# Designing a minibinder against the RecR Toprim domain

The target is the Toprim domain of recombination protein RecR from Lactobacillus helveticus.

Target sequence: TTIMVVEQPKDLMAFEEMGEYDGLYHVLHGVLSPMDGIGPEEINIKSLITRLQKNDDVKEVILALNSTPEGESTAMYISKLIKPAEIKVTRLAAGLS

Starting binder: MTEDEKILRLLRFLQAWFYILGNSEDQDEEELLKKIIDLYKEVKEKVKKAKNEKLSKIIEVFDYAYENMKDSEKIKEALKIYEKVINQ

Predicted complex (target, then binder):
């Protein structure tokens, strides 16, 4: 099973319209932002970890975050959390704009 | 998966939860603490039954982190030790 992680619901809709992805989604509803005081407890990172912990059939997570400093930072943080040997982490080269 | 492999998987997620706690500005967040407490207690019980030396060494690192959940520096220290133990 594959889960694609996106920042906002509109990103999910864009990927669905492209029609090239048929897996599941996880919407963060934000990004890490030290300048704005937005940490991991403020966005849906904890729920992502809970979801992966309870569903051992998830073999791949695709990080489809925007190519902003905040998106890069968020992708790195999530990668460090889920880099167990059993889950493949794939990062898309660019998000949608 | 064997029972030991299942326990190891849970220990890896326990590491992830402690990582979030150690980098959190609010270490008194009740939801996060509850997730850690519940998983820690489940895994510790399973490690006791497994009688596996490596798993026992790993849980000892988390015993230290669990006893010091309000001290982010000690949590970070425990996670550094975890990385050494898990890679042996």
């Amino acid at each position: 099973t594959t889960i694609m992680v996106v920042e906002q619901p509109k990103d999910l809709m864009a990927f669905e319209e492209m029609g090239e992805y048929d897996g599941l989604y996880h919407v963060l509803h934000g990004v890490l932002s030290p300048m704005d005081g937005i940490g991991p407890e403020e966005i849906n990172i904890k729920s992502l970890i809970t979801r992966l912990q309870k569903n051992d059939d998830v073999k791949e997570v695709i990080l489809a975050l925007n190519s902003t400093p905040e998106g890069e930072s968020t992708a790195m943080y999530i990668s460090k959390l889920i880099k167990p040997a059993e889950i493949k982490v794939t990062r898309l080269a660019a998000g949608l704009s | 998966m064997t029972e030991d492999e299942k326990i190891l998987r849970l220990l890896r997620f326990l590491q992830a939860w402690f990582y979030i706690l150690g980098n959190s500005e609010d270490q008194d967040e009740e939801e996060l603490l509850k997730k850690i407490i519940d998983l820690y207690k489940e895994v510790k019980e399973k490690v006791k039954k497994a009688k596996n030396e490596k798993l026992s060494k790993i849980i000892e690192v988390f015993d230290y982190a669990y006893e010091n959940m309000k001290d982010s520096e000690k949590i970070k220290e425990a996670l550094k030790i975890y990385e050494k133990v898990i890679n042996q």

All structures and binding effects described here are computed predictions, not experimental measurements.

## The middle of the binder's first helix

The first trial, Y19K, replaces the binder's aromatic Tyr19 with a flexible, positively charged lysine. The starting design cannot be placed reliably on the target, so the tyrosine has no assignable partners. Per the model, Y19K probably lowers affinity. The variant's placement is just as uncertain, and Tyr19 stays.

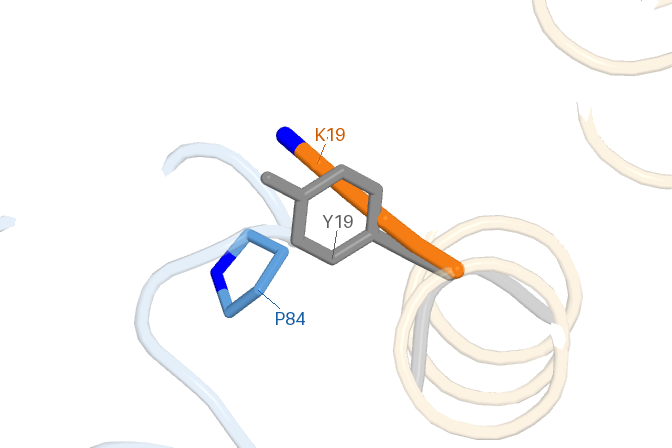
Y19K near target Pro84, with the old binder laid onto the new pose, the old side chain in gray, the new one in orange and target residues in blue. Dashes in these pictures mark polar contacts in a single prediction; the text goes by what most predictions agree on, which may be fewer bonds.

Y19W keeps an aromatic ring at the same position but enlarges it. Set against the running best, still the starting design, this variant is a weaker predicted binder. Again no dependable pose emerges, so contacts cannot tell us why.

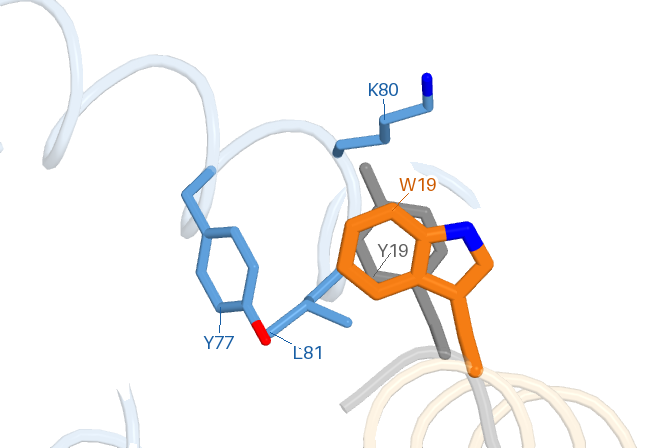
Y19W with target Tyr77, Lys80 and Leu81.

A16L puts a larger hydrophobic side chain in place of the binder's Ala16, whose partners are likewise undefined. With this edit present, the binder's hold is expected to loosen. The docking remains unresolved, and the edit is dropped.

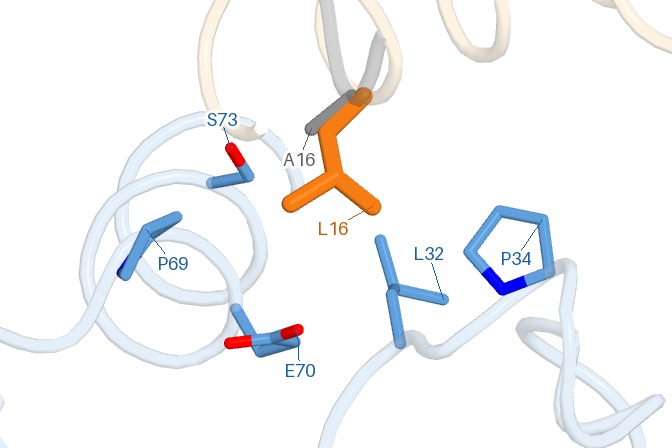
A16L with target Leu32, Pro34, Pro69, Glu70 and Ser73, the old binder laid onto the new pose.

Q15Y swaps the binder's polar Gln15, also without defined contacts, for tyrosine. For Q15Y, predicted binding is higher. The binder now settles into a credible pose, with Tyr15 against target Pro84. Aromatic faces pack well on proline rings, which may be what fixes the helix in place. This variant becomes the running best.

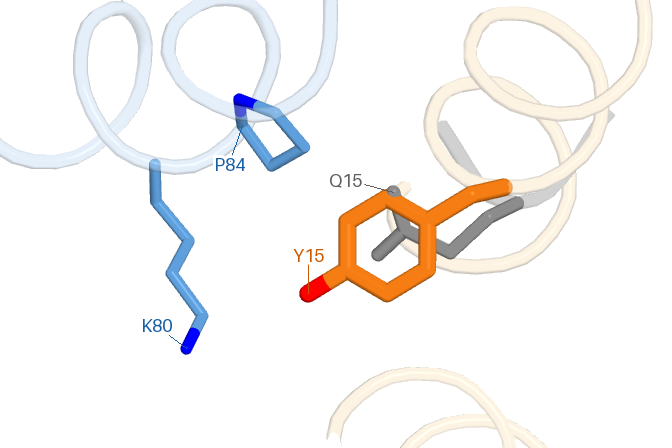
Q15Y with target Lys80 and Pro84.

A16I returns to the binder's Ala16, which in this pose touches target Leu81. The thing to know about A16I is that it greatly strengthens the modelled interaction. Ile16 keeps target Leu81 and also reaches Ile49, Pro84 and Ala85. Meanwhile, binder Arg12 loses its hydrogen bond to the backbone of target Pro84, and binder Tyr19 leaves target Tyr77 and Lys80.

Filling a hydrophobic patch between target helices probably outweighs those losses. Leucine did not help here, so shape may matter as well as bulk, but it was tried without Tyr15 and the comparison is not clean. A16I is carried forward with Q15Y.

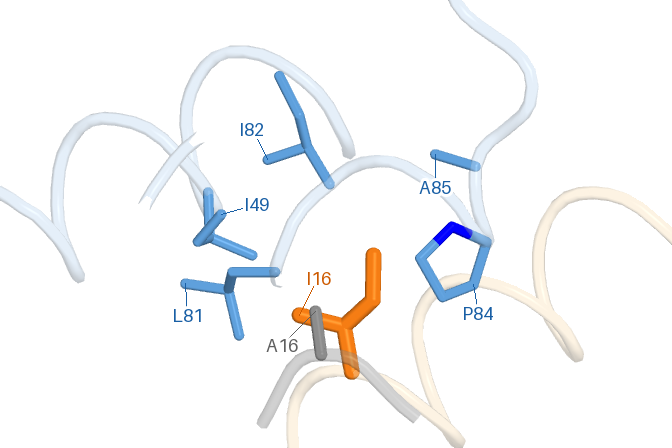
A16I with target Ile49, Leu81, Ile82, Pro84 and Ala85.

## The loop after the first helix

S24G removes the side chain of the binder's Ser24, a loop residue with no persistent target contact. In sum, predicted binding moves in no clear direction. Gly24 makes no lasting contact either, and although binder Asp26 gains a salt bridge with target Lys46, this brings no evident benefit. The running best keeps serine.

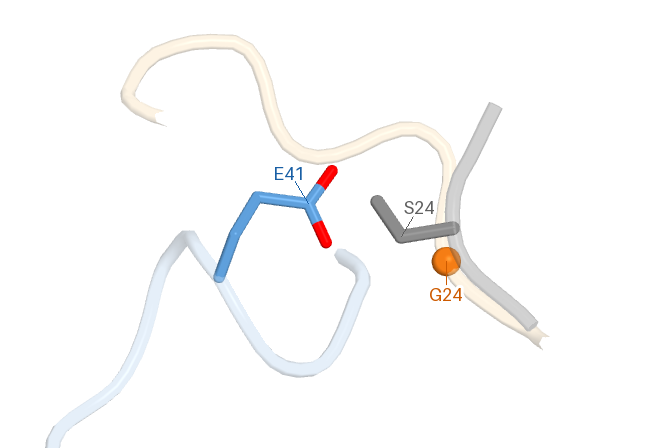
S24G with target Glu41.

## The hydrophobic face of the first helix

F13Y adds a hydroxyl to the binder's Phe13, whose ring lies against target Ile49, Leu52, Gln53 and Ala85. According to the model, F13Y probably reduces affinity. The binder docks differently, with Tyr13 touching target Pro69 and Glu72 and hydrogen bonding to the latter. The original, largely nonpolar site may have neither room nor a partner for the hydroxyl.

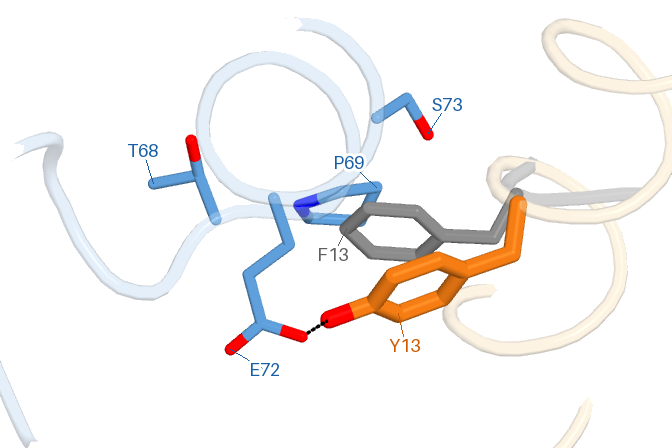
F13Y with target Thr68, Pro69, Glu72 and Ser73, the old binder laid onto the new pose.

F13L trades the same ring for a smaller, aliphatic side chain. Set against the running best, this variant is predicted to be a much weaker binder. The pose again changes, leaving Leu13 on target Pro69 and Glu72. Hydrophobicity alone seems insufficient without the broad, flat surface of phenylalanine, which stays.

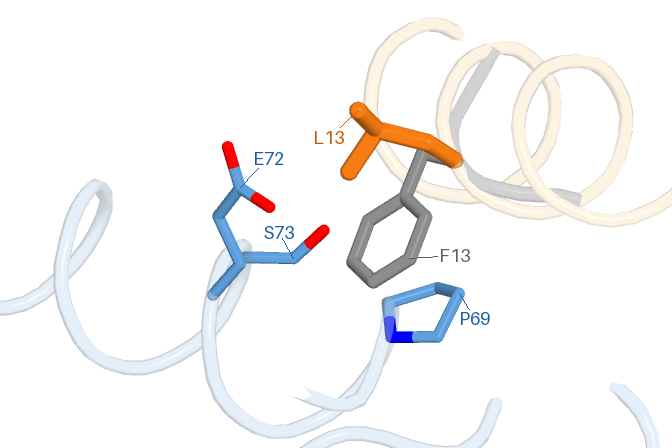
F13L with target Pro69, Glu72 and Ser73, the old binder laid onto the new pose.

I20L moves the side-chain branch of the binder's Ile20, which rests on target Leu81. With leucine here, the binder's hold is expected to tighten. Leu20 touches the same target residue, while Glu31 in the binder's second helix gains contact with target Lys46. Leucine generally suits helices better and may fit more comfortably, though the contacts do not settle the cause. I20L joins the running best.

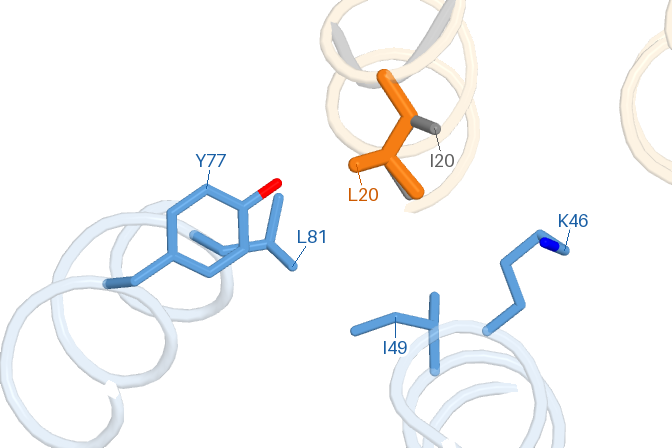
I20L with target Lys46, Ile49, Tyr77 and Leu81.

F13L is now tried alongside Leu20, starting from a Phe13 that still contacts target Ile49, Leu52, Gln53 and Ala85. For this edit, computed binding is far lower. Leu13 meets only target Pro69 in an altered pose, so the change at position 20 apparently cannot make up for the missing ring.

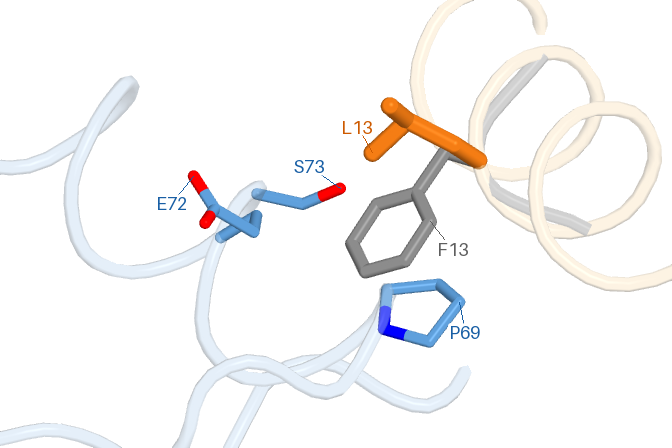
F13L in the Leu20 design with target Pro69, Glu72 and Ser73, the old binder laid onto the new pose.

W17Q replaces the binder's Trp17, which spreads over target Lys46, Ile49 and Thr50 and hydrogen bonds to Gln53. The point about W17Q is that it sharply weakens the predicted interaction. Gln17 retains the hydrogen bond but none of the packing, and binder Glu31 loses target Lys46. This suggests that tryptophan's value lies mainly in its large ring surface. Trp17 is kept.

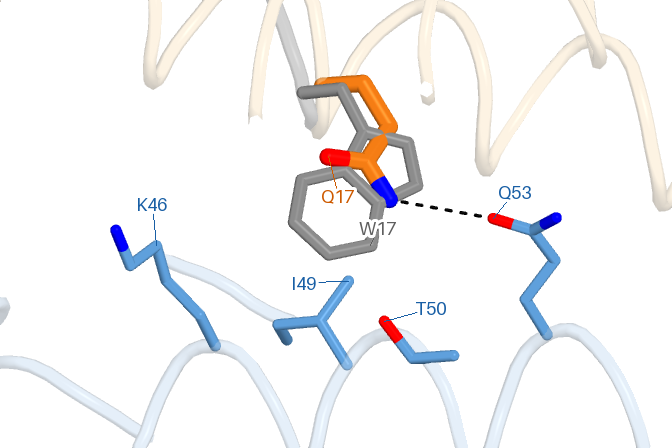
W17Q with target Lys46, Ile49, Thr50 and Gln53.

## The charged rim and the adjoining core

R9T shortens the binder's Arg9, which hydrogen bonds to the backbone of target Leu52 and Gln53 and leans on Asp56. In short, predicted binding goes steeply downward. The binder shifts, and Thr9 ends up against target Pro69. Arginine is well suited to the exposed carbonyls at the end of a helix, and threonine is probably too short to reach them. The edit is discarded.

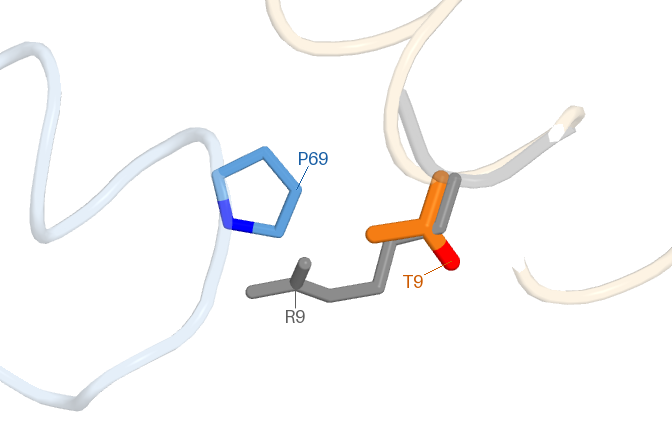
R9T with target Pro69, the old binder laid onto the new pose.

F13R puts a charge where the binder's Phe13 nestles among target Ile49, Leu52, Gln53 and Ala85. Per the model, it probably lowers affinity by a wide margin. The pose changes, and Arg13 finds no stable partner. The cost of burying a charge among nonpolar side chains is a likely reason.

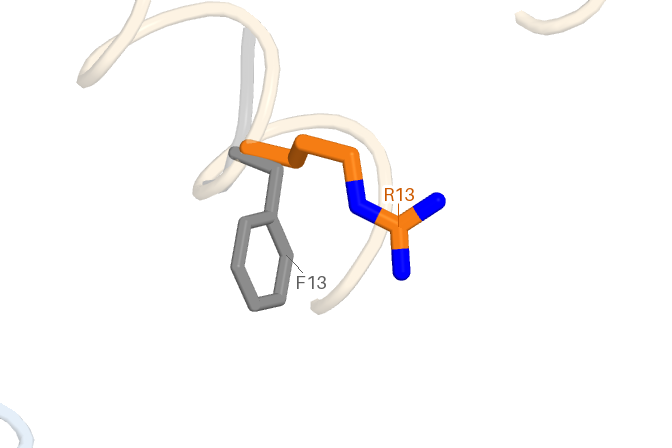
F13R, with the old binder laid onto the new pose and no target residue close enough to draw.

R12K preserves the charge of the binder's Arg12, which lies along target Pro84, Ala85 and Glu86 and forms a salt bridge with that glutamate. Set against the running best, the variant is a roughly equivalent binder in the model. Lys12 keeps the salt bridge and the packing on target Pro84 and Ala85, though binder Ile16 slips off Ala85. Either long, positive side chain seems to serve, and Arg12 remains.

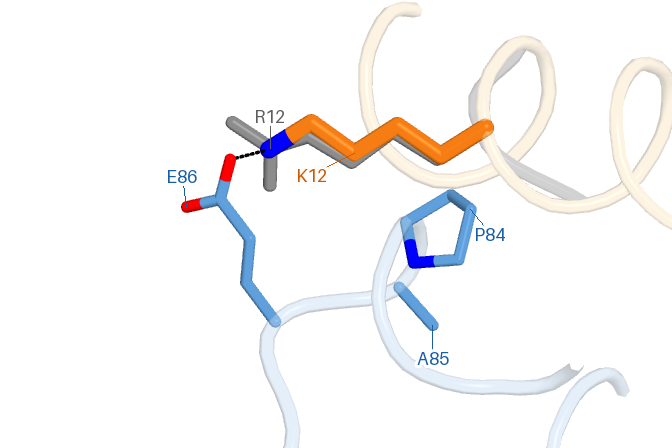
R12K with target Pro84, Ala85 and Glu86.

L20E introduces an acid where the binder's Leu20 meets target Leu81. With glutamate present, the hold is predicted to loosen greatly. Glu20 still touches Leu81, and binder Arg9 gains a hydrogen bond to the backbone of target Asn55. However, binder Ile16, Tyr19 and Glu31 lose their respective contacts with target Ile49, Leu81 and Lys46. A carboxylate's need for water plausibly disturbs the surrounding packing, and Leu20 stays.

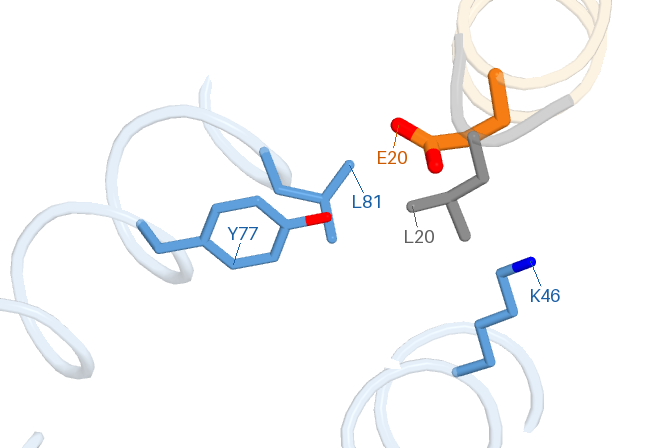
L20E with target Lys46, Tyr77 and Leu81.

F13M offers a flexible, nonpolar chain in place of the binder's Phe13 on target Ile49, Leu52, Gln53 and Ala85. For F13M, modelled binding is lower. Met13 sits on target Pro69 and Glu72 in a different pose. Every replacement tried here alters the docking, which suggests that the site selects for the shape and nonpolar character of phenylalanine together.

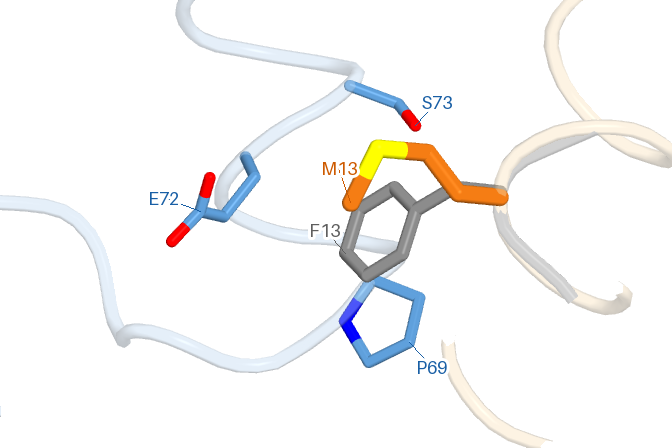
F13M with target Pro69, Glu72 and Ser73, the old binder laid onto the new pose.

## The whole interface

The best design of the series carries Q15Y, A16I and I20L. It is predicted to bind far better than the start, with a confidently modelled interface.

Final binder: MTEDEKILRLLRFLYIWFYLLGNSEDQDEEELLKKIIDLYKEVKEKVKKAKNEKLSKIIEVFDYAYENMKDSEKIKEALKIYEKVINQ

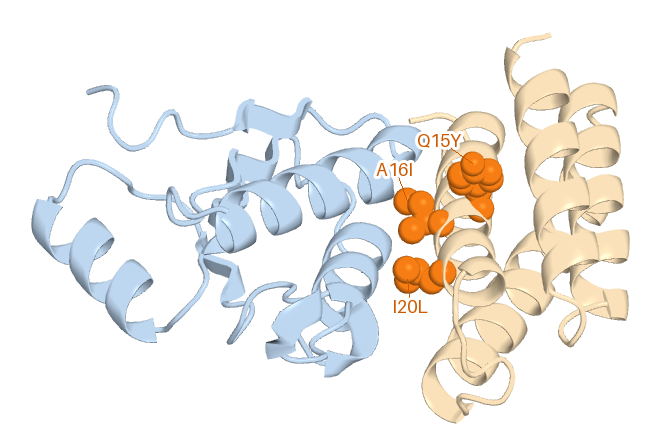
The final complex, with the target in pale blue, the binder in pale orange and the side chains that differ from the start as orange spheres.

The predictions favor a binder helix that lays a hydrophobic face across target Ile49, Leu52, Leu81, Pro84 and Ala85. On the binder, that means phenylalanine at 13, isoleucine at 16, a broad tryptophan ring at 17 and leucine at 20, with tyrosine at 15 against the target proline. Tyrosine is also preferred at 19, though its alternatives were tried only before a reliable pose appeared.

At the rim, the model favors arginine at binder position 9 to reach the target backbone, and arginine or lysine at 12 to pair with target Glu86. Binder Met1, Glu29, Glu31, Lys35 and Leu39 add contacts around target Lys46, Thr50, Gln53 and Asp56, but were never edited, so their importance is untested.

The predictions argue against charge at binder positions 13 and 20, against even conservative replacements of Phe13, and against short polar substitutes for Arg9 or Trp17. Above all, they favor keeping the nonpolar packing intact over gaining an extra polar contact at its edge.